# Nanobody variants against a bacterial (S)-ureidoglycine aminohydrolase cupin domain-containing protein

The nanobody covered a surface of strands and adjoining loops on its target, a bacterial (S)-ureidoglycine aminohydrolase cupin domain-containing protein. Exposed prolines lay there among glutamates and arginines, mixing nonpolar patches with charges of both signs. Every structure and outcome below reflects a computed prediction of the interface rather than an experimental measurement.

Target sequence: MSYDPSIRVIKASEHDALPWERIPAPEGDPRPPEDEVVAFRSGDGRFSFGLWRRDAETGPMNLPYHEIAVIIEGEVEVTEEDGTVHRIGPGDVLITPKGSRATWRALSPVKKFWAVYKEA

Starting nanobody sequence: EVQLLESGGGEVQPGGSLRLSCAASGFTLSSYDMSWYRQAPGKQREWVSVIWSDGSTQYAESVKGRFTISRDNAKNTLYLQMSSLRAEDTAVYYCAKLETRRGSELLYYWGQGTLVTVKP

Folding the sequences together gives this model.
């Protein structure tokens, strides 16, 4: 994709009209499907950001990259290996370094902005 | 080929105990995060417990203090020790291998399940 330096704006009121890609769970996987929009990807593919949403679910999480997310809608409890509980809602920033081990307990459907950095 | 074979289910009285086993083949169990899920009749499959590859464990609130996840690396087998069983624990229990895939999600590999029935 050619580099395009044009400034882009994603208005909060227009989220539903974004080109959401439905990412279905693999066959037999109980998790709800995700919807994702990748709004930007760097030329080397290491940095990207966008929007994500999924219905309520509970389970383990362990990301293979560094992620920063801002919750736009919904509430989540993230419980670390040592039992520390973080309750996260709209406006809160979740910082998930690569290799963090935690459980994700969404108390509602969740929508978040995400930005990720993937090491080479 | 990854294979997961659950066993140890059966009928039990309230307050009773069972130990579920999950024999793994095609991979080294201790190198991966492993989990138990369950599915009650008419409900979605829900997360029960995880053992992380470093041996640390986490539990869903509904089973905390009653269930213990463990593994025997020499036998390549995952266990769920269940005690103080209640009617609401009646479900098909599934063993899951968790794998951090490139991208955004844990990838699940499932066994076929073993039925636990707690008599009313």
């Amino acid at each position: 994709m050619s580099y395009d330096p044009s400034i882009r704006v994603i208005k909060a009121s227009e989220h539903d009209a974004l080109p959401w890609e439905r990412i279905p769970a693999p066959e037999g996987d109980p998790r709800p499907p995700e919807d994702e929009v990748v709004a930007f990807r760097s030329g080397d593919g290491r940095f990207s950001f966008g929007l994500w949403r999924r219905d309520a679910e509970t389970g383990p999480m362990n990301l293979p990259y560094h992620e920063i997310a801002v919750i736009i809608e919904g509430e989540v409890e993230v419980t670390e290996e040592d039992g520390t509980v973080h309750r996260i809602g709209p406006g809160d920033v979740l910082i998930t370094p690569k290799g963090s081990r935690a459980t994700w307990r969404a108390l509602s459907p969740v929508k978040k902005f995400w930005a990720v950095y993937k090491e080479a | 080929e990854v294979q997961l074979l659950e066993s140890g289910g059966g009928e039990v009285q309230p307050g009773g105990s069972l130990r579920l086993s999950c024999a793994a083949s095609g991979f080294t169990l201790s190198s991966y995060d492993m989990s138990w899920y369950r599915q009650a009749p008419g409900k979605q499959r829900e997360w029960v417990s995880v053992i992380w590859s470093d041996g640390s464990t986490q539990y869903a609130e509904s089973v905390k203090g009653r269930f213990t996840i463990s593994r025997d690396n020499a036998k390549n087998t995952l266990y769920l020790q269940m005690s103080s069983l209640r009617a609401e624990d009646t479900a098909v229990y599934y063993c899951a291998k968790l794998e951090t895939r490139r991208g955004s999600e844990l990838l699940y590999y499932w066994g076929q399940g073993t039925l636990v029935t707690v008599k009313p």

Residues are numbered sequentially along each chain, not by an antibody scheme. At the start, binder Trp47, Val50, Trp52 and Leu98 gathered around target Pro60. Among the binding loops, CDR2 met target Glu81 and Arg101, while CDR3 reached target Arg31, Glu34 and Tyr65. Each variant was compared with the template, meaning the best design up to that point.

## 1. L107W

The modelled interface improved with L107W, which entered the template. In CDR3, leucine had only grazed target Pro26, whereas tryptophan rested against both Ala25 and Pro26. Its broad ring probably covered this nonpolar stretch of loop more fully.

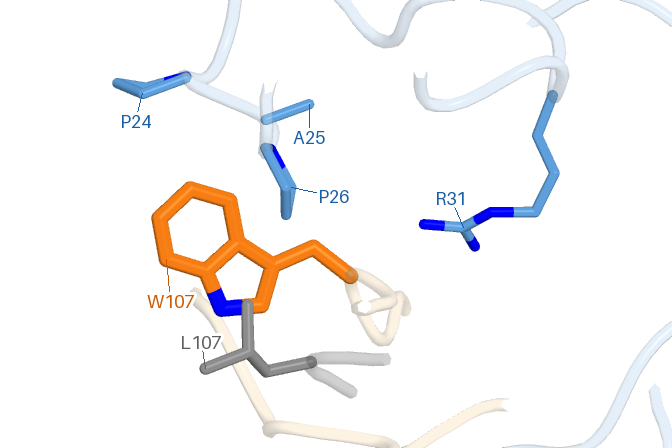
L107W beside target Pro24, Ala25 and Pro26, with the old side chain gray, the new one orange and target residues blue. Here and below, any dashes link polar atoms that lie close in one sampled model; the description keeps to bonds found in a majority of the models.

## 2. W52M

W52M underperformed by a wide margin in silico and was dropped. The binder's CDR2 tryptophan had lain against target Pro60, Met61, Asn62, Arg101 and Ala102. With methionine, no reliable binding arrangement was predicted, suggesting that a slim, flexible chain could not replace a rigid ring spanning separate target segments.

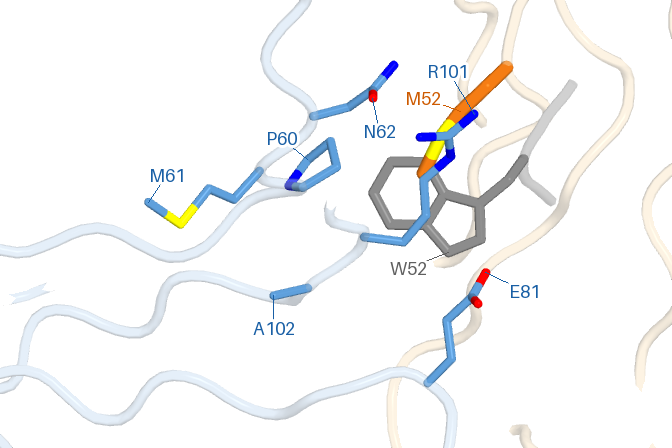
W52M among target Pro60, Met61, Asn62, Arg101 and Ala102.

## 3. E105S

E105S outperformed the template in silico and was carried forward. The CDR3 glutamate had formed a salt bridge with target Arg54, but also sat near the negative charges of target Glu34 and Glu57. Serine made only light contact with target Ile23 and Glu34. Relief from repulsion plausibly outweighed the lost salt bridge.

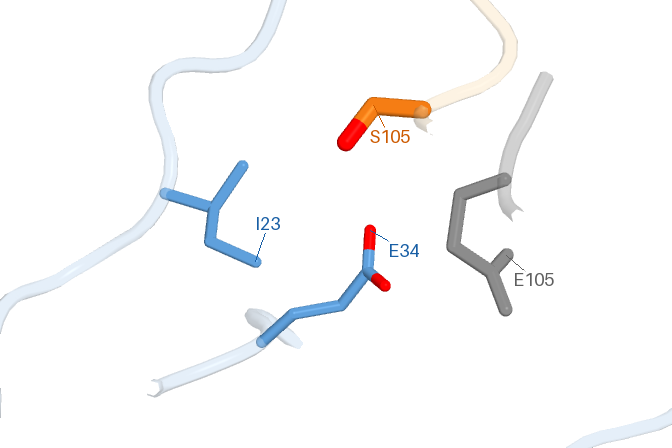
E105S near target Ile23 and Glu34, with the old binder superimposed on the new pose.

## 4. S104P

With S104P, the modelled interface improved and the template was updated. Serine in CDR3 had brushed target Leu63, Pro64 and Tyr65; proline settled against target Ile23 instead. The nonpolar contact may have helped, as may proline's restriction of the backbone.

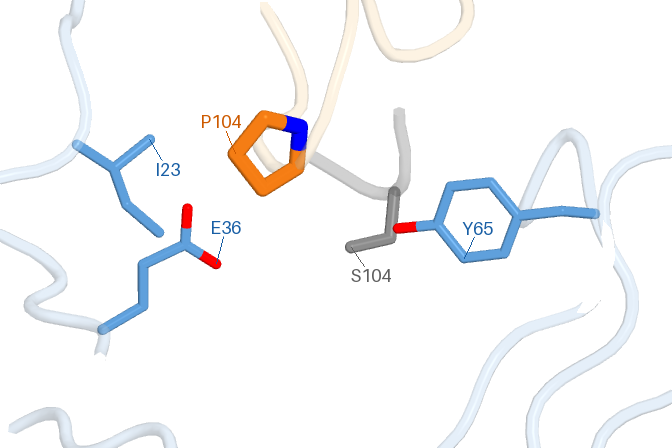
S104P near target Ile23, Glu36 and Tyr65, with the old binder overlaid on the new pose.

## 5. Q58K

Q58K made the modelled interface deteriorate sharply, so glutamine stayed. This CDR2 residue had hydrogen-bonded to the backbone of target Thr79 and Glu80 while touching Glu81 and Thr103. The lysine variant could not be placed with confidence. Although nearby acids might seem to invite a positive charge, lysine probably could not reproduce the bonding geometry of an amide.

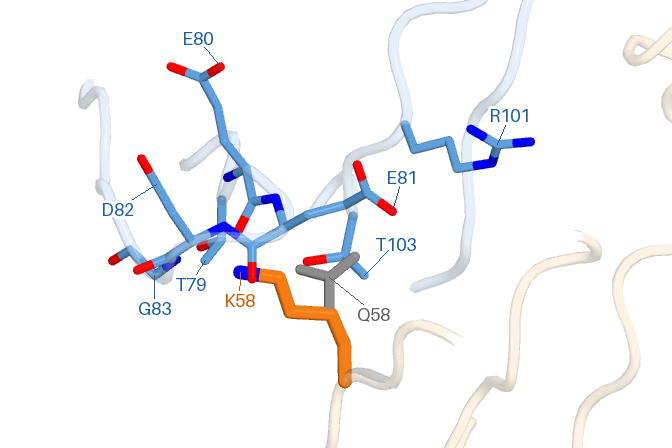
Q58K near target Thr79, Glu80 and Glu81, with the variant superimposed on the earlier pose.

## 6. L98I

L98I left the modelled interface essentially unchanged and was not kept. Both isomers reached from CDR3 to target Pro60, which appeared to accept either branching pattern. New contacts from binder Gln58 to target Ala102 and from the binder Gly103 backbone to target Tyr65 brought no net advantage.

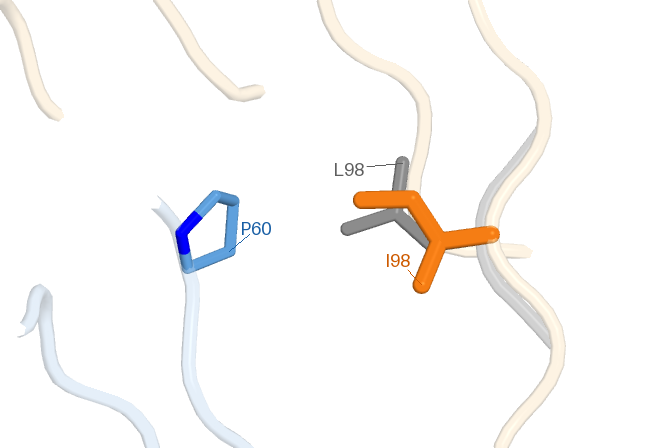
L98I next to target Pro60.

## 7. L106Q

The L106Q variant matched the template in silico and was set aside. Leucine and glutamine both hydrogen-bonded to target Arg31 through the CDR3 backbone. That bond needs no particular side chain, which may explain why the change in polarity mattered little.

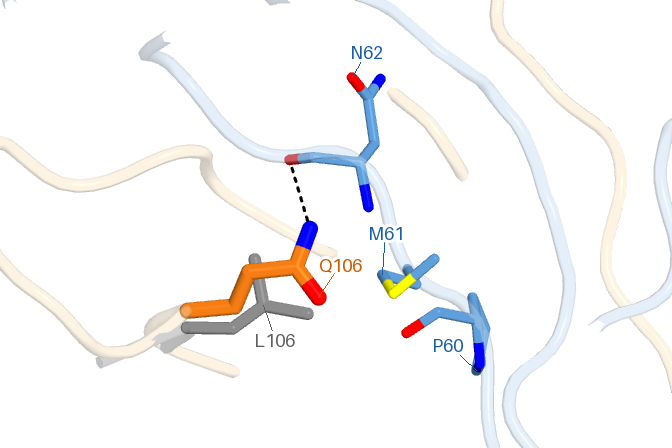
L106Q alongside target Pro60, Met61 and Asn62.

## 8. L98G

The modelled interface deteriorated with L98G, and leucine was retained. Glycine lost the contact with target Pro60 and found no stable alternative. Elsewhere, binder Gln58 met target Ala102 and binder Arg102 gained a salt bridge to target Glu36, without making up the difference. Given that isoleucine was tolerated, this position seemed to need nonpolar bulk.

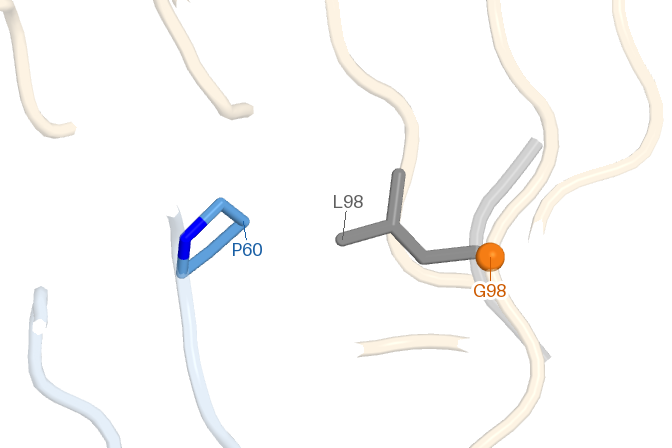
L98G beside target Pro60.

## 9. W107I

W107I underperformed in silico, leaving tryptophan in the template. Isoleucine only skimmed target Pro26, where the ring had made solid contact. Both leucine and isoleucine had now fallen short here, suggesting that reach or a flat surface mattered beyond hydrophobicity alone.

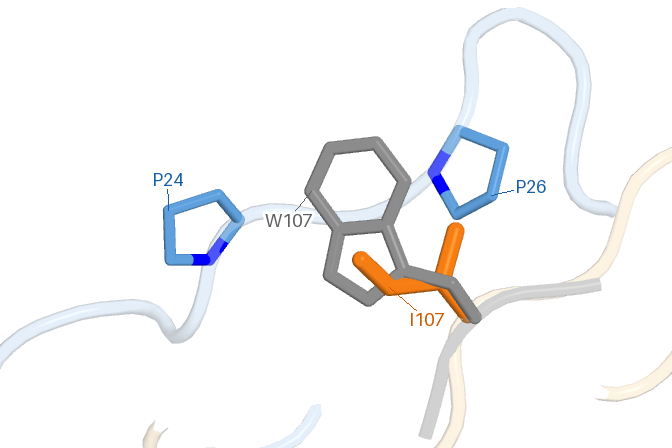
W107I near target Pro24 and Pro26.

## 10. L106G

L106G improved the modelled interface and joined the template. The backbone hydrogen bond to target Arg31 persisted, while binder Thr100 gained contact with target Asn62 and binder Pro104 with target Trp52. Glycine's small size or backbone freedom may have let CDR3 settle in a way that neither leucine nor glutamine allowed.

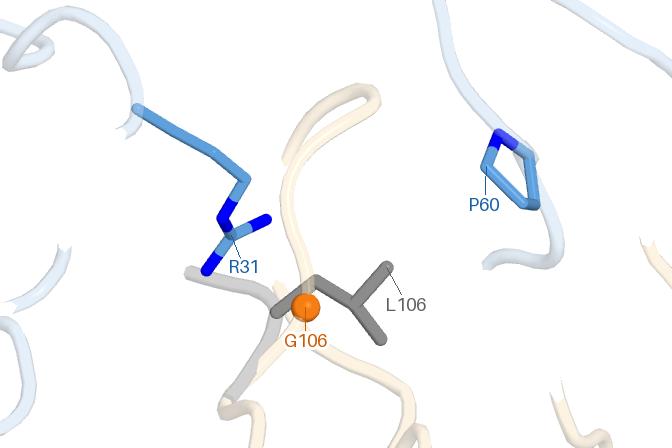
L106G with target Arg31 and Pro60.

## 11. P104W

P104W performed on a par with the template in silico and was not adopted. Proline had been touching target Trp52 and Trp104. The binder's new tryptophan kept those partners, reached target Met61, Leu63 and Lys112, and hydrogen-bonded through its backbone to target Glu34. Binder Thr100, however, lost contact with target Asn62. The contacts alone did not explain why the wider coverage brought no gain.

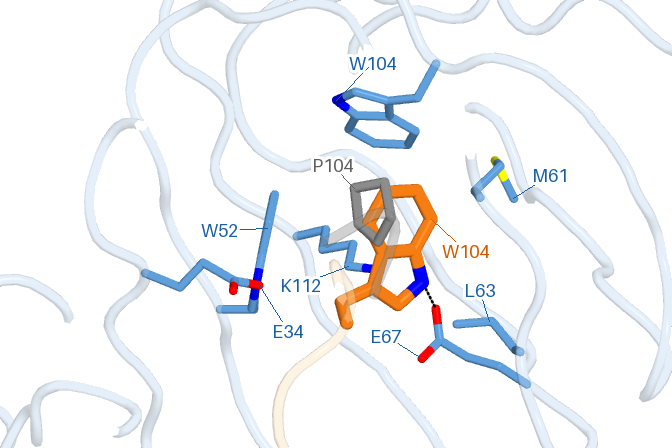
P104W among target Trp52, Met61 and Trp104, with the old binder overlaid on the new pose.

## 12. D54H + P104L

Together, D54H + P104L outperformed the template in silico, and both were kept. In CDR2, aspartate had formed a salt bridge with target Arg101 but lay near the like-charged target Glu81. Histidine hydrogen-bonded to Glu81 and stayed against Arg101, which now paired with binder Asp33.

In CDR3, leucine preserved the contacts with target Trp52 and Trp104, added Met61, and bonded through its backbone to Glu34. Binder Ser105 switched to a backbone hydrogen bond with that glutamate, and binder Arg102 leaned against target Glu36. Reduced repulsion and a fuller nonpolar fit were both plausible, but neither replacement was tested alone.

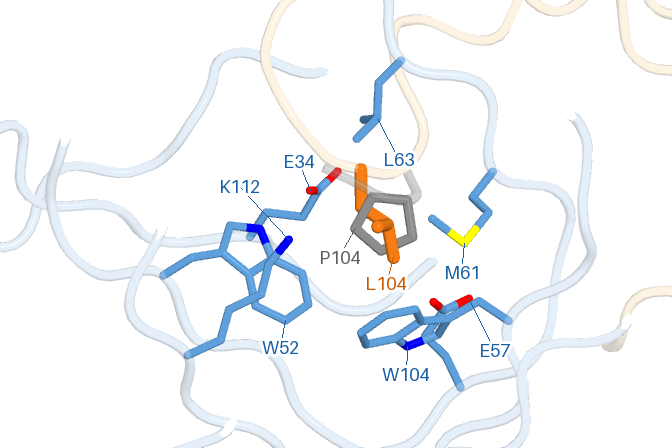
P104L among target Glu34, Trp52, Met61 and Trp104.

## 13. T100M

The modelled interface held steady with T100M, so threonine remained. Methionine preserved this CDR3 position's contact with target Asn62 and extended to Pro64. Any benefit may have been offset by the cost of ordering a flexible chain.

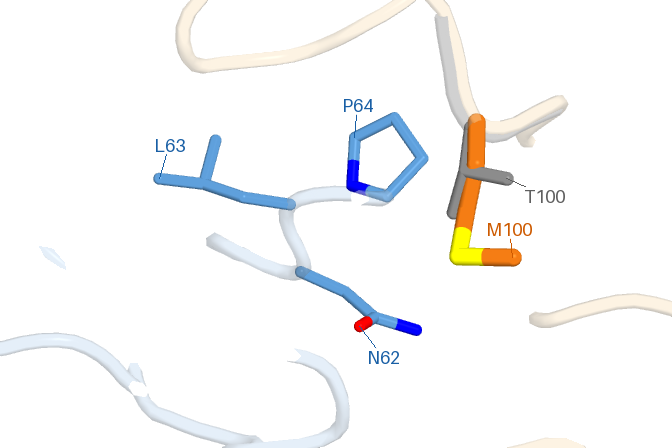
T100M beside target Asn62, Leu63 and Pro64.

## 14. T100P

T100P made no appreciable difference in silico and was left out. Proline touched target Pro64 as well as Asn62. Meanwhile, target Arg31 gained contact with binder Tyr37 but lost its hydrogen bond to the binder Gly106 backbone. As with methionine, reaching Pro64 gave no net benefit.

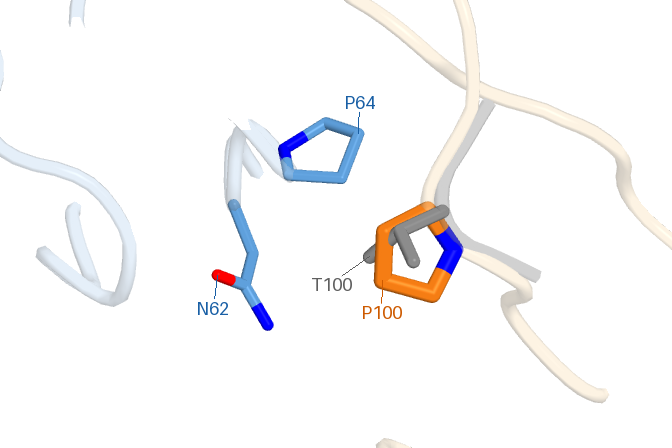
T100P near target Asn62 and Pro64.

## 15. Q58Y + S105E

Under Q58Y + S105E, the modelled interface deteriorated severely, and both replacements were discarded. In the template, Gln58 had bonded to the backbone of target Thr79 and Glu80, and Ser105 to target Glu34 and Arg54. The variant yielded no dependable pose. Tyrosine may have fitted poorly in the amide's place, and glutamate may have restored repulsion, but their effects could not be separated.

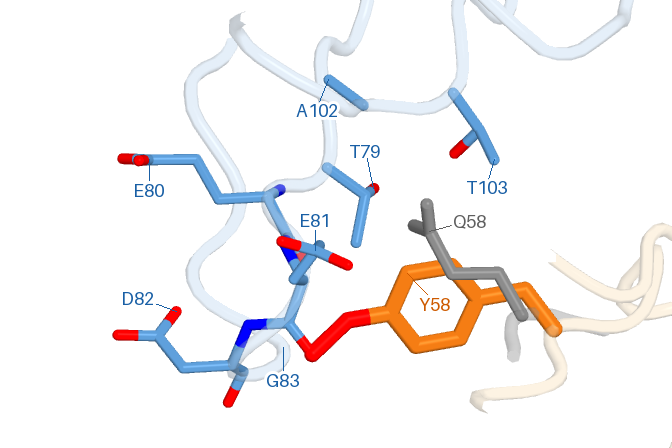
Q58Y beside target Thr79, Glu80, Glu81 and Thr103.

## 16. R102Y

R102Y came out level with the template in silico and was not retained. The CDR3 arginine had formed a salt bridge with target Glu36 while lying near the positive target Arg41. Tyrosine hydrogen-bonded to Glu36 and touched target Ile23. Giving up both attraction and repulsion for neutral contacts appeared to be an even trade.

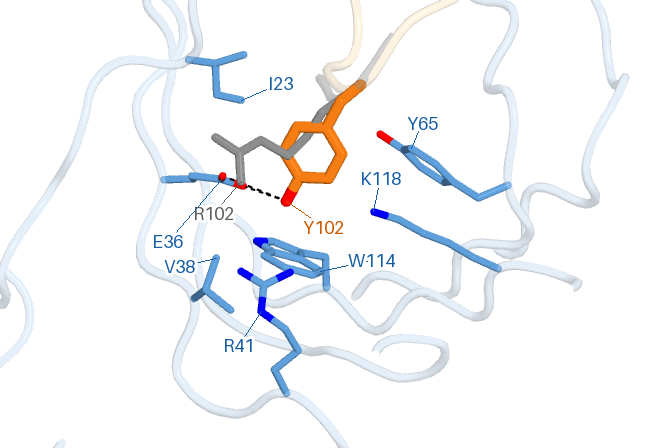
R102Y near target Ile23, Glu36 and Arg41.

## 17. G103A

With G103A, the modelled interface neither improved nor deteriorated, and glycine stayed. This CDR3 position exchanged a backbone hydrogen bond to target Tyr65 for nonpolar contact with target Ile23. Binder Ser105 gained a hydrogen bond to target Glu34, binder Ser53 lost one to target Arg101, and binder Arg102 fitted less closely against target Glu36. These shifts seemed to cancel.

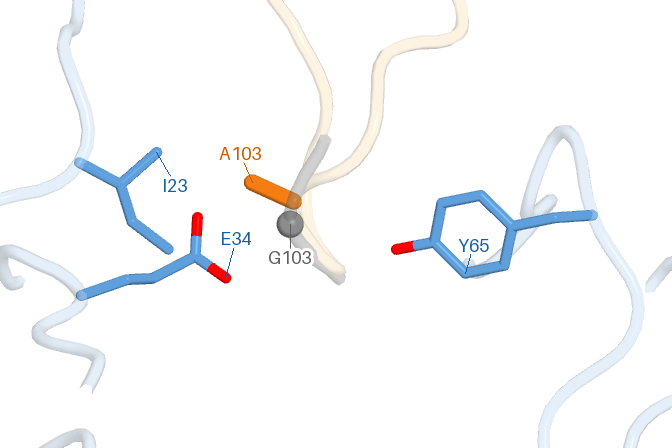
G103A among target Ile23, Glu34 and Tyr65.

## 18. R102N

R102N fared about as well as the template in silico and was not carried forward. Asparagine gave up the salt bridge to target Glu36, avoided the like charge of target Arg41, and only brushed target Tyr65 and Lys118. Similar outcomes for three dissimilar residues suggested that this position contributed little overall.

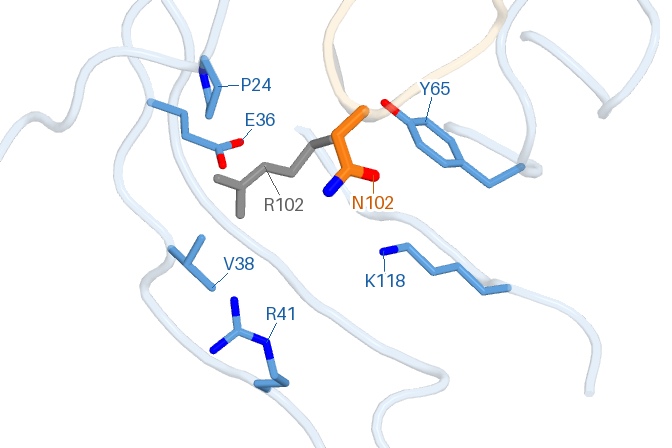
R102N near target Glu36, Arg41, Tyr65 and Lys118.

## The final design

The best design was variant 12, which carried D54H + S104L + E105S + L106G + L107W relative to the start. It far outperformed the starting nanobody in silico, and its interface was predicted with confidence.

Final sequence: EVQLLESGGGEVQPGGSLRLSCAASGFTLSSYDMSWYRQAPGKQREWVSVIWSHGSTQYAESVKGRFTISRDNAKNTLYLQMSSLRAEDTAVYYCAKLETRRGLSGWYYWGQGTLVTVKP

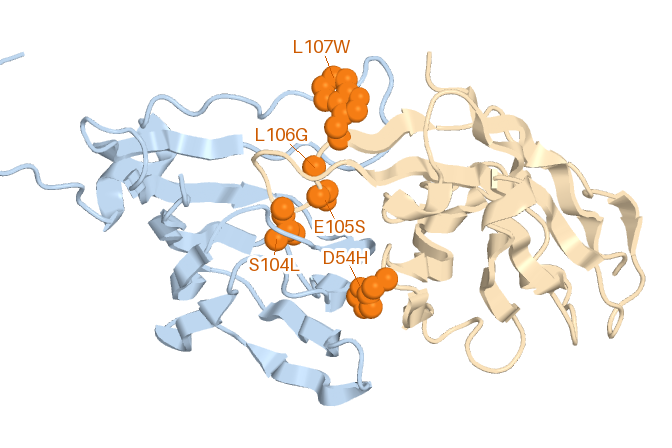
The whole final complex, with the target pale blue, the binder pale orange and side chains differing from the start as orange spheres.

## What this target wants from a binder

The predictions favor a nonpolar cluster around target Pro60, formed by binder Trp47, Val50, Trp52 and a leucine or isoleucine at 98, although positions 47 and 50 were never varied. They also favor binder Gln58, whose amide meets the target backbone, and a broad ring at binder position 107 against target Pro24 to Pro26.

Elsewhere in CDR3, they favor a nonpolar residue at 104 facing target Trp52 and Trp104, a small neutral serine at 105, and glycine at 106. Binder His54 suits the modelled surface at target Glu81 and Arg101, though it was assessed only together with Leu104. Binder positions 100, 102 and 103 tolerated the replacements tried without benefiting from them.

The predictions argue against trading binder Trp52 or Trp107 for smaller side chains, stripping position 98 to glycine, or putting lysine in place of Gln58. Acidic residues near the target's glutamates also call for caution, even where a salt bridge to an arginine is available.